# Sequence variants of a minibinder against a DNA ligase BRCT domain

The starting design is a helical minibinder of 69 residues, set against the BRCT domain of DNA ligase from Wolinella succinogenes. All structures here, and the effect of every swap, are inferred by computation rather than measured.

Target sequence: PQDSPIAGKSFVITGTLSAPREHFVELLTSLGAKVVSSVSKKSDFLLYGESAGSKLEKARELGVRCVNEEELGEILES

Starting design: MSEEELRRLSRRALRTALMIILAAMGASRAAIEAVKSGEMSDEEIIRQLLRRLKDYPWVRKWLERKLRQ

Folding the sequences together gives this model.
């Protein structure tokens, strides 16, 4: 899956999403992305849901692109 | 959403919606790859969406927005 728009990109997942976290891990990894546990300056995306908390704040402070599920859909369609 | 509405959407939007649903369901990597690769026909994609969209209202809402574009 190296030809997807997220191939080679890293994601942090936080908050409550519409499905269990592992289902989004499977989606992202099937499309060539990596899922990591901590947000850093090297993180490409933060996928956030409800009650995302401090990881969302840290991601915004570090300039990491924060996306919700709708925005992820737009990225995957591109 | 009706079958007629789904047929008016782009193939890319339909594939994206189904991939999201399959991932949310915990489908195998092989099933998700079949949708991504284009091995699954447009008719099968639409049939799967008709069966599943009732359980994924945020995906249905996203598709409805795409339909208006």
């Amino acid at each position: 899956p190296q030809d997807s728009p997220i191939a080679g990109k890293s994601f942090v997942i936080t908050g409550t999403l519409s499905a269990p976290r592992e289902h989004f891990v499977e989606l992202l990894t099937s499309l060539g992305a990596k899922v990591v546990s901590s947000v850093s300056k090297k993180s490409d995306f933060l996928l956030y849901g409800e009650s995302a908390g401090s990881k969302l704040e840290k991601a915004r402070e570090l300039g990491v692109r924060c996306v919700n599920e709708e925005e992820l859909g737009e990225i995957l369609e591109s | 959403m009706s079958e007629e509405e789904l047929r008016r959407l782009s193939r890319r939007a339909l594939r994206t919606a189904l991939m999201i649903i399959l991932a949310a369901m915990g489908a195998s990597r092989a099933a998700i790859e079949a949708v991504k690769s284009g091995e699954m026909s447009d008719e099968e994609i639409i049939r799967q969406l008709l069966r599943r969209l009732k359980d994924y209202p945020w995906v249905r809402k996203w598709l409805e927005r795409k339909l208006r574009q």

Binder helix 2 lies across the target, with T16 against target L76 and E77, A23 against target L27, and A24 in a backbone hydrogen bond with target H23. Binder R12 hydrogen bonds to the backbone of target E77 and S78, while K36, in binder helix 3, rests on target L31.

Binder helix 5 faces an acidic stretch. Its W58 meets target S18 and E69, and its W62 covers target G73, E74 and E77. Salt bridges join binder R65 to target E70, and binder K66 to target E74 and E77.

Each variant is made from, and compared with, the best design so far, called the baseline.

## A13F

The swap A13F is disfavored by the calculation. Alanine at this helix 2 position only grazes target E77, and with phenylalanine the binder cannot be placed reliably. A bulky nonpolar ring may be a poor neighbor for the glutamate. The starting design remains the baseline.

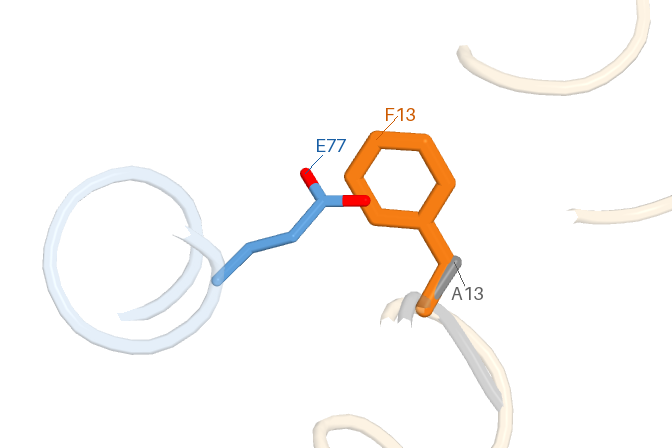
A13F laid onto the earlier pose near target E77, with the old side chain gray, the new one orange and target residues blue. In every panel, a dashed line is a polar contact in that particular model; some don't hold up in repeat predictions, and the text doesn't count them.

## A24I

A24I is predicted to boost binding greatly. This helix 2 position keeps its backbone hydrogen bond with target H23 and now also packs against that residue, while binder M19 gains contact with target L31. The branched hydrophobic side chain probably covers surface that alanine cannot reach. This variant becomes the baseline.

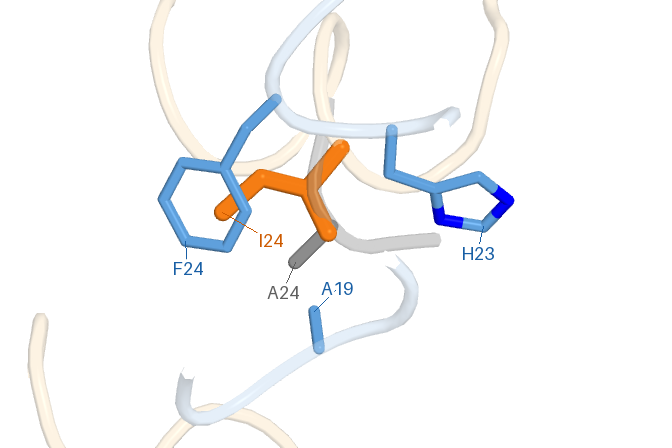
A24I with target A19, H23 and F24.

## T16S+I24A

With T16S+I24A, predicted affinity decreases sharply. In baseline helix 2, T16 lies against target L76 and E77, and I24 against target H23. Both swaps remove nonpolar carbon, and no dependable binding arrangement emerges. Undoing A24I likely contributes, but the cost of serine cannot be separated out.

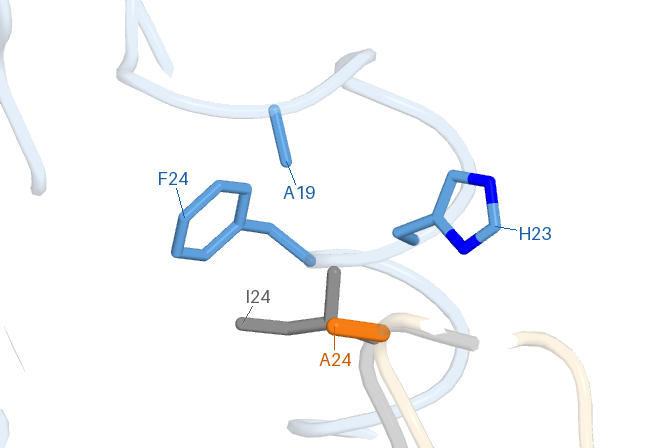
The I24A swap of this pair, with target A19, H23 and F24.

## I20T+R65F

The pair I20T+R65F is expected to hurt badly. Baseline I20, in helix 2, sits against target L27 and L76, and R65, in helix 5, forms a salt bridge with target E70. The variant's placement is uncertain. Added polarity beside the leucines, the missing positive charge, or both could be responsible.

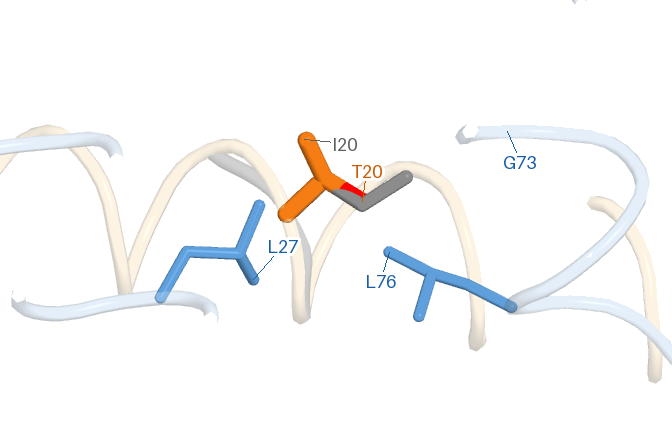
I20T overlaid on the earlier pose, with target L27, G73 and L76.

## I24A+K36E

I24A+K36E is predicted to diminish binding. Alanine keeps the backbone hydrogen bond with target H23 but gives up the packing, and contacts of binder M19 with target L31 and binder W58 with target F24 disappear. In helix 3, E36 settles on target L31, which baseline K36 only brushes. New polar links, from binder A23 to target H23 and binder R29 to target E26, apparently do not compensate.

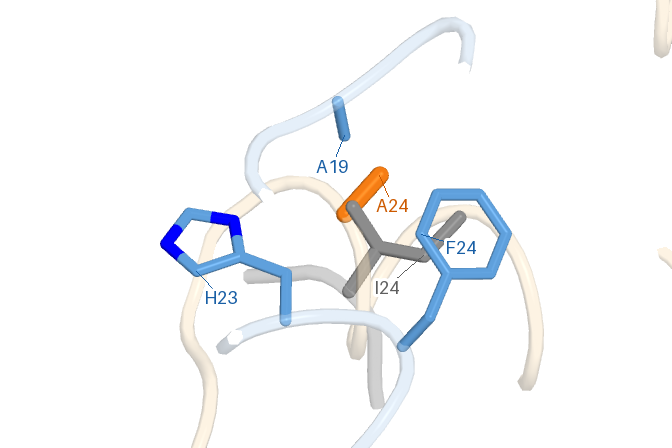
I24A in the I24A+K36E variant, with target A19, H23 and F24.

## R12W+I20E

The calculation strongly disfavors R12W+I20E. These helix 2 swaps leave the binder without a well-defined position. Tryptophan replaces an arginine that hydrogen bonds to the backbone of target E77, and glutamate brings a charge to where isoleucine meets target L27 and L76. Burying a carboxylate is generally costly, although either swap could account for the result.

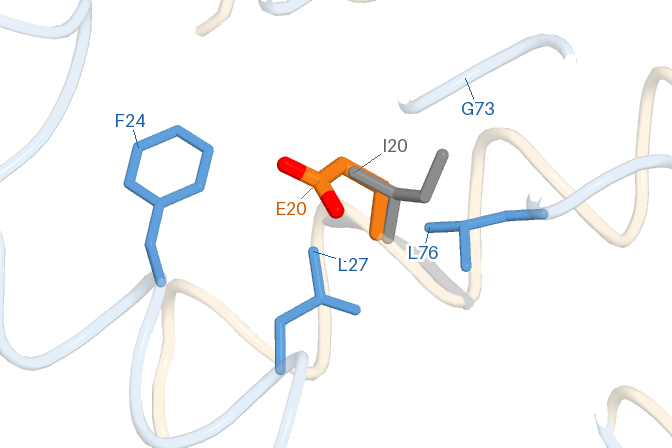
I20E laid onto the earlier pose, with target F24, L27, G73 and L76.

## A13P+A27S

Predicted affinity decreases steeply for A13P+A27S. Binder A13 and loop residue A27 make only glancing contact with target E77 and E26, respectively, so their contacts do little to explain the variant's uncertain placement. Proline lacks a backbone amide hydrogen and may distort helix 2, though a role for serine is not excluded.

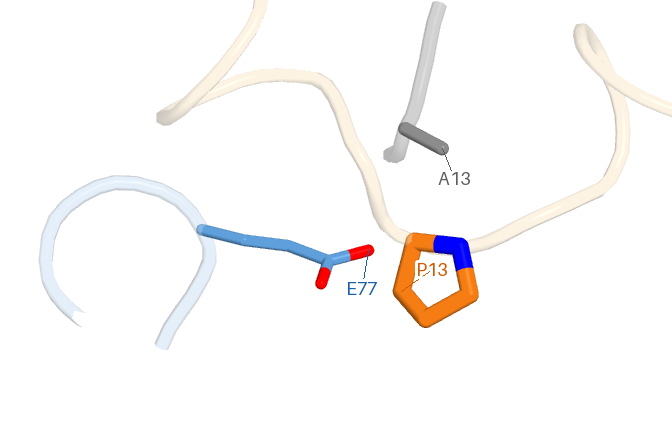
A13P overlaid on the earlier pose, beside target E77.

## M19L

M19L is expected to hurt. Methionine reaches from helix 2 to target L31, whereas leucine merely skims target L27, and a hydrogen bond from binder W58 to target E69 is also lost. Leucine is hydrophobic too, but may lack the length and flexibility needed here.

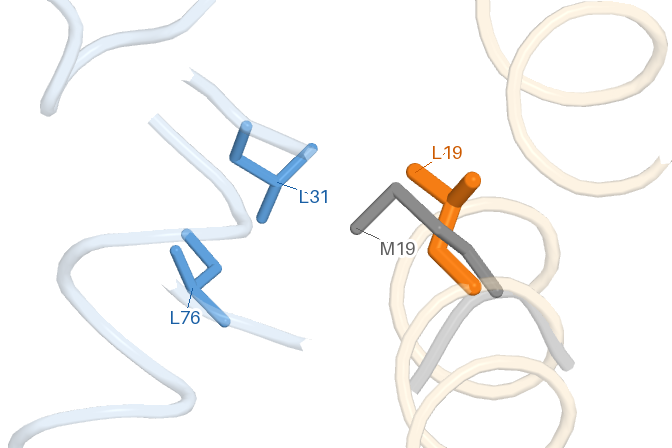
M19L with target L31 and L76.

## T16H

T16H is heavily disfavored by the calculation. Threonine tucks against target L76 and E77, while the histidine variant has no reliable placement. The imidazole ring may be too large for a spot where helix 2 runs close to the target.

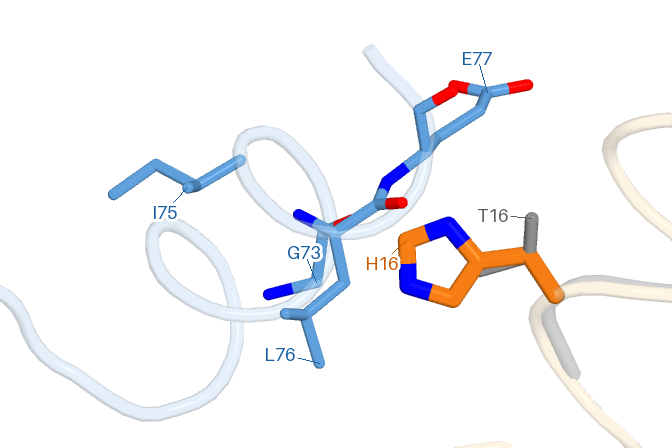
T16H laid onto the earlier pose, with target G73, I75, L76 and E77.

## K66R

K66R is predicted to diminish binding substantially. Lysine in helix 5 bridges to target E74 and E77; arginine lies against E77 and keeps that salt bridge but loses E74. Since the charge is unchanged, the shape and position of the charged group appear to matter.

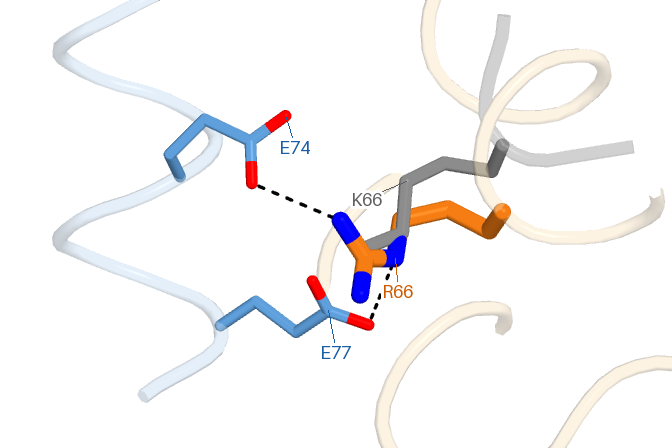
K66R with target E74 and E77.

## M19R

M19R brings a large decrease in predicted affinity. Arginine finds no stable partner to replace methionine's contact with target L31, and the binder shifts. Binder A23 and I24 lose their packing on target L27 and H23, and binder W58 trades target E69 for L76. A charge seems ill suited to this nonpolar patch.

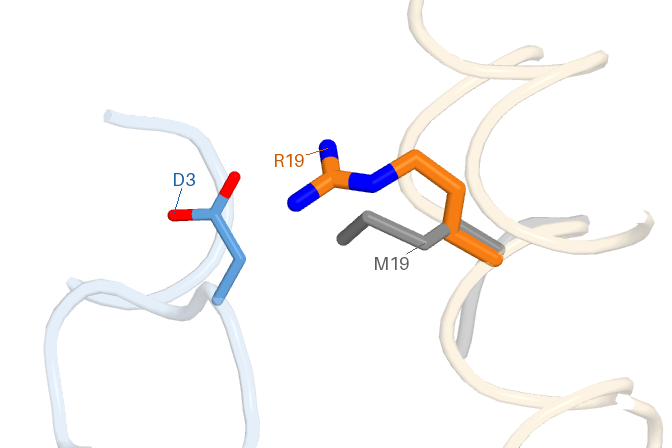
M19R near target D3, with the old binder laid onto the new pose.

## A13L

A13L is expected to hurt considerably. Leucine presses on target E77, which alanine hardly reaches, but neighboring binder R12 loses its own packing there. As with phenylalanine, a larger hydrophobic group may crowd a polar site, so the added contact need not be useful.

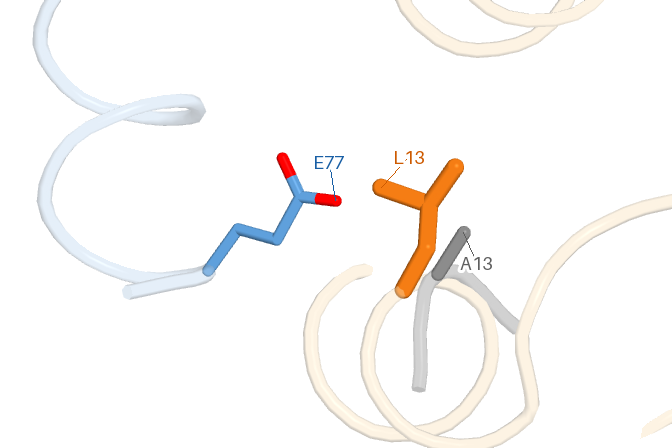
A13L beside target E77.

## T16N

For T16N, predicted affinity decreases markedly. Threonine's packing against target L76 and E77 gives way to an unresolved arrangement. Asparagine is similar in size but more polar and has no methyl group. Together with T16H, this suggests a preference for threonine's compact, partly nonpolar shape.

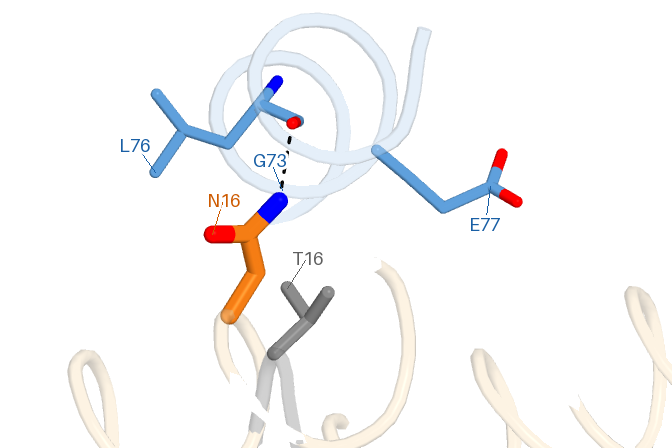
T16N with target G73, L76 and E77.

## K66I

The calculation strongly disfavors K66I. Isoleucine cannot form lysine's salt bridges with target E74 and E77, and the binder's position becomes doubtful. Read alongside K66R, the result suggests that this site needs both a positive charge and lysine's geometry.

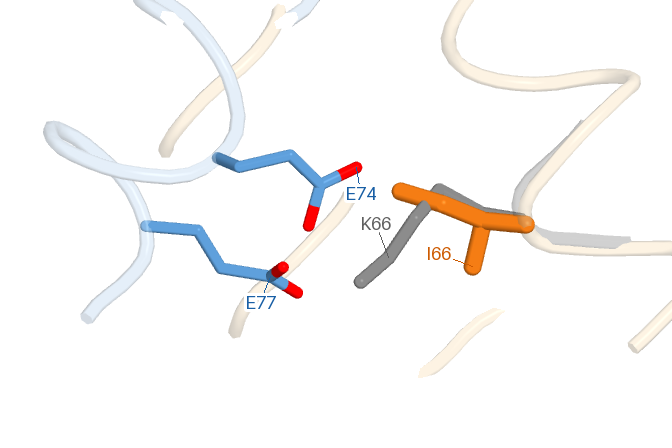
K66I overlaid on the earlier pose, with target E74 and E77.

## K36H

K36H is expected to help greatly. Where lysine only brushes target S4 and L31, histidine packs against both and hydrogen bonds to the backbone of target D3. A flat ring with polar nitrogens plausibly suits this mixed surface.

Elsewhere, binder T16 and R29 gain packing on target G73 and E26, and binder A23 gains a backbone hydrogen bond with target H23. Binder R12 loses its hold on target E77, as does binder I20 on target L76. The baseline now carries A24I+K36H.

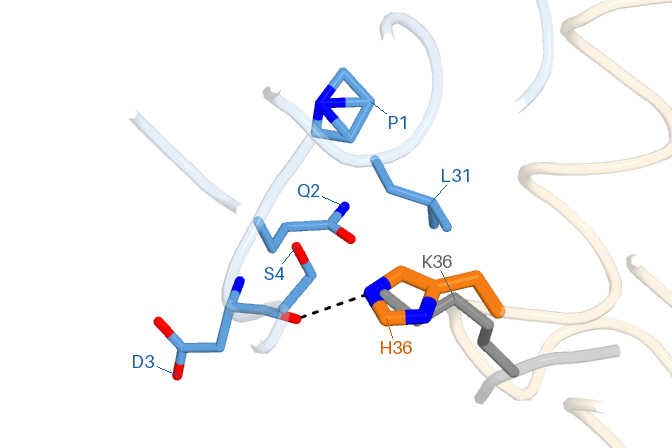
K36H with target P1, Q2, D3, S4 and L31.

## E33Q+W58A

E33Q+W58A is favored by the calculation. In helix 3, glutamate scarcely meets target P1 and S30, whereas glutamine rests on S30 and hydrogen bonds to its backbone, perhaps because an amide can act as a donor. In helix 5, alanine still contacts target E69 and E70, as tryptophan does in the baseline.

Binder I20 gains packing on target L72 and L76, and binder I24 on target F24. Binder M19, I32 and W62 lose packing on target L31, S30 and E70, respectively. Neither swap can be credited alone, and both enter the baseline.

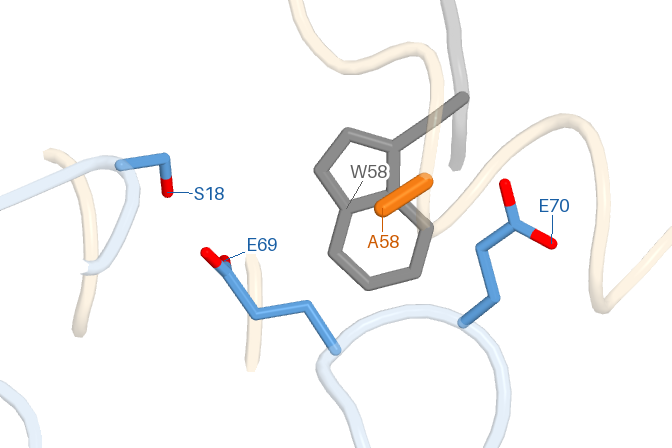
W58A with target S18, E69 and E70.

## R65Q

R65Q is predicted to diminish binding severely. Arginine in helix 5 forms a salt bridge with target E70 and hydrogen bonds to its backbone; with glutamine, no trustworthy arrangement is found. The shorter, neutral side chain probably cannot hold this acidic site. R65 is retained.

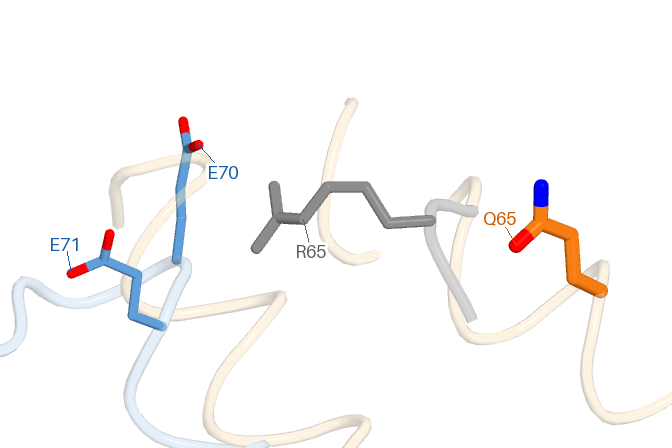
R65Q laid onto the earlier pose, with target E70 and E71.

## M19Y+A23V

A large decrease in predicted affinity follows M19Y+A23V. In baseline helix 2, M19 now only grazes target L27 and L31, while A23 sits against target L27 and makes a backbone hydrogen bond with target H23. The variant's placement is uncertain. Either larger side chain might push the helix away, and neither is kept.

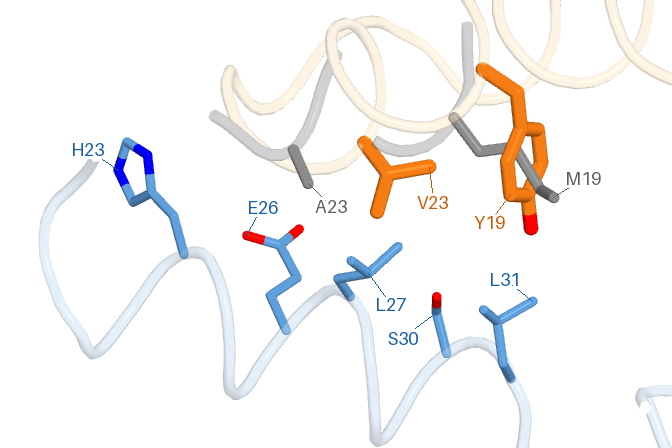
M19Y+A23V with target H23, E26, L27, S30 and L31.

## A24I+E33Q+K36H+W58A

The best design overall carries A24I+E33Q+K36H+W58A. The calculation favors it far above the starting design, and its interface is predicted with confidence.

Final design: MSEEELRRLSRRALRTALMIILAIMGASRAAIQAVHSGEMSDEEIIRQLLRRLKDYPAVRKWLERKLRQ

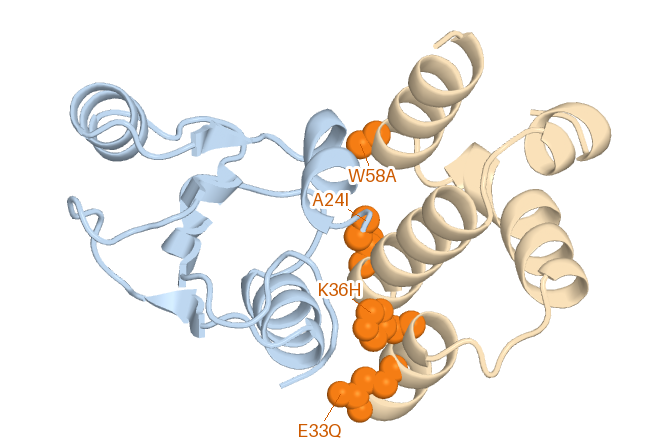
The whole final complex, with the target pale blue, the binder pale orange and side chains that differ from the start as orange spheres.

The predictions favor a closely fitted, largely nonpolar face on binder helix 2. Compact T16 lies on target G73, L76 and E77, and small A23 on target L27. Branched hydrophobic residues complete the face, with I20 on target L72 and L76, and I24 on target A19 and F24. Methionine is preferred to leucine or arginine at binder position 19, although its contact is marginal in the final design.

In binder helix 3, the predictions favor polar side chains that can also pack: H36 against target Q2, S4 and L31, and Q33 at target S30, the latter tested only together with W58A. Nearby, binder R29 pairs with target E26. Along helix 5, they favor well-placed positive charges, with R65 and the untested K61 at target E70, and K66 at target E77. Binder W62 covers target G73, E74 and E77, whereas position 58 can be small, at least alongside Q33.

The predictions argue against bulky hydrophobic residues at binder position 13, histidine or asparagine at 16, a return to alanine at 24, and neutral residues at 65 or 66. Even arginine is a poor substitute for K66. Polar residues at 20, proline at 13 and valine at 23 also look best avoided, though each appears only in a pair of swaps.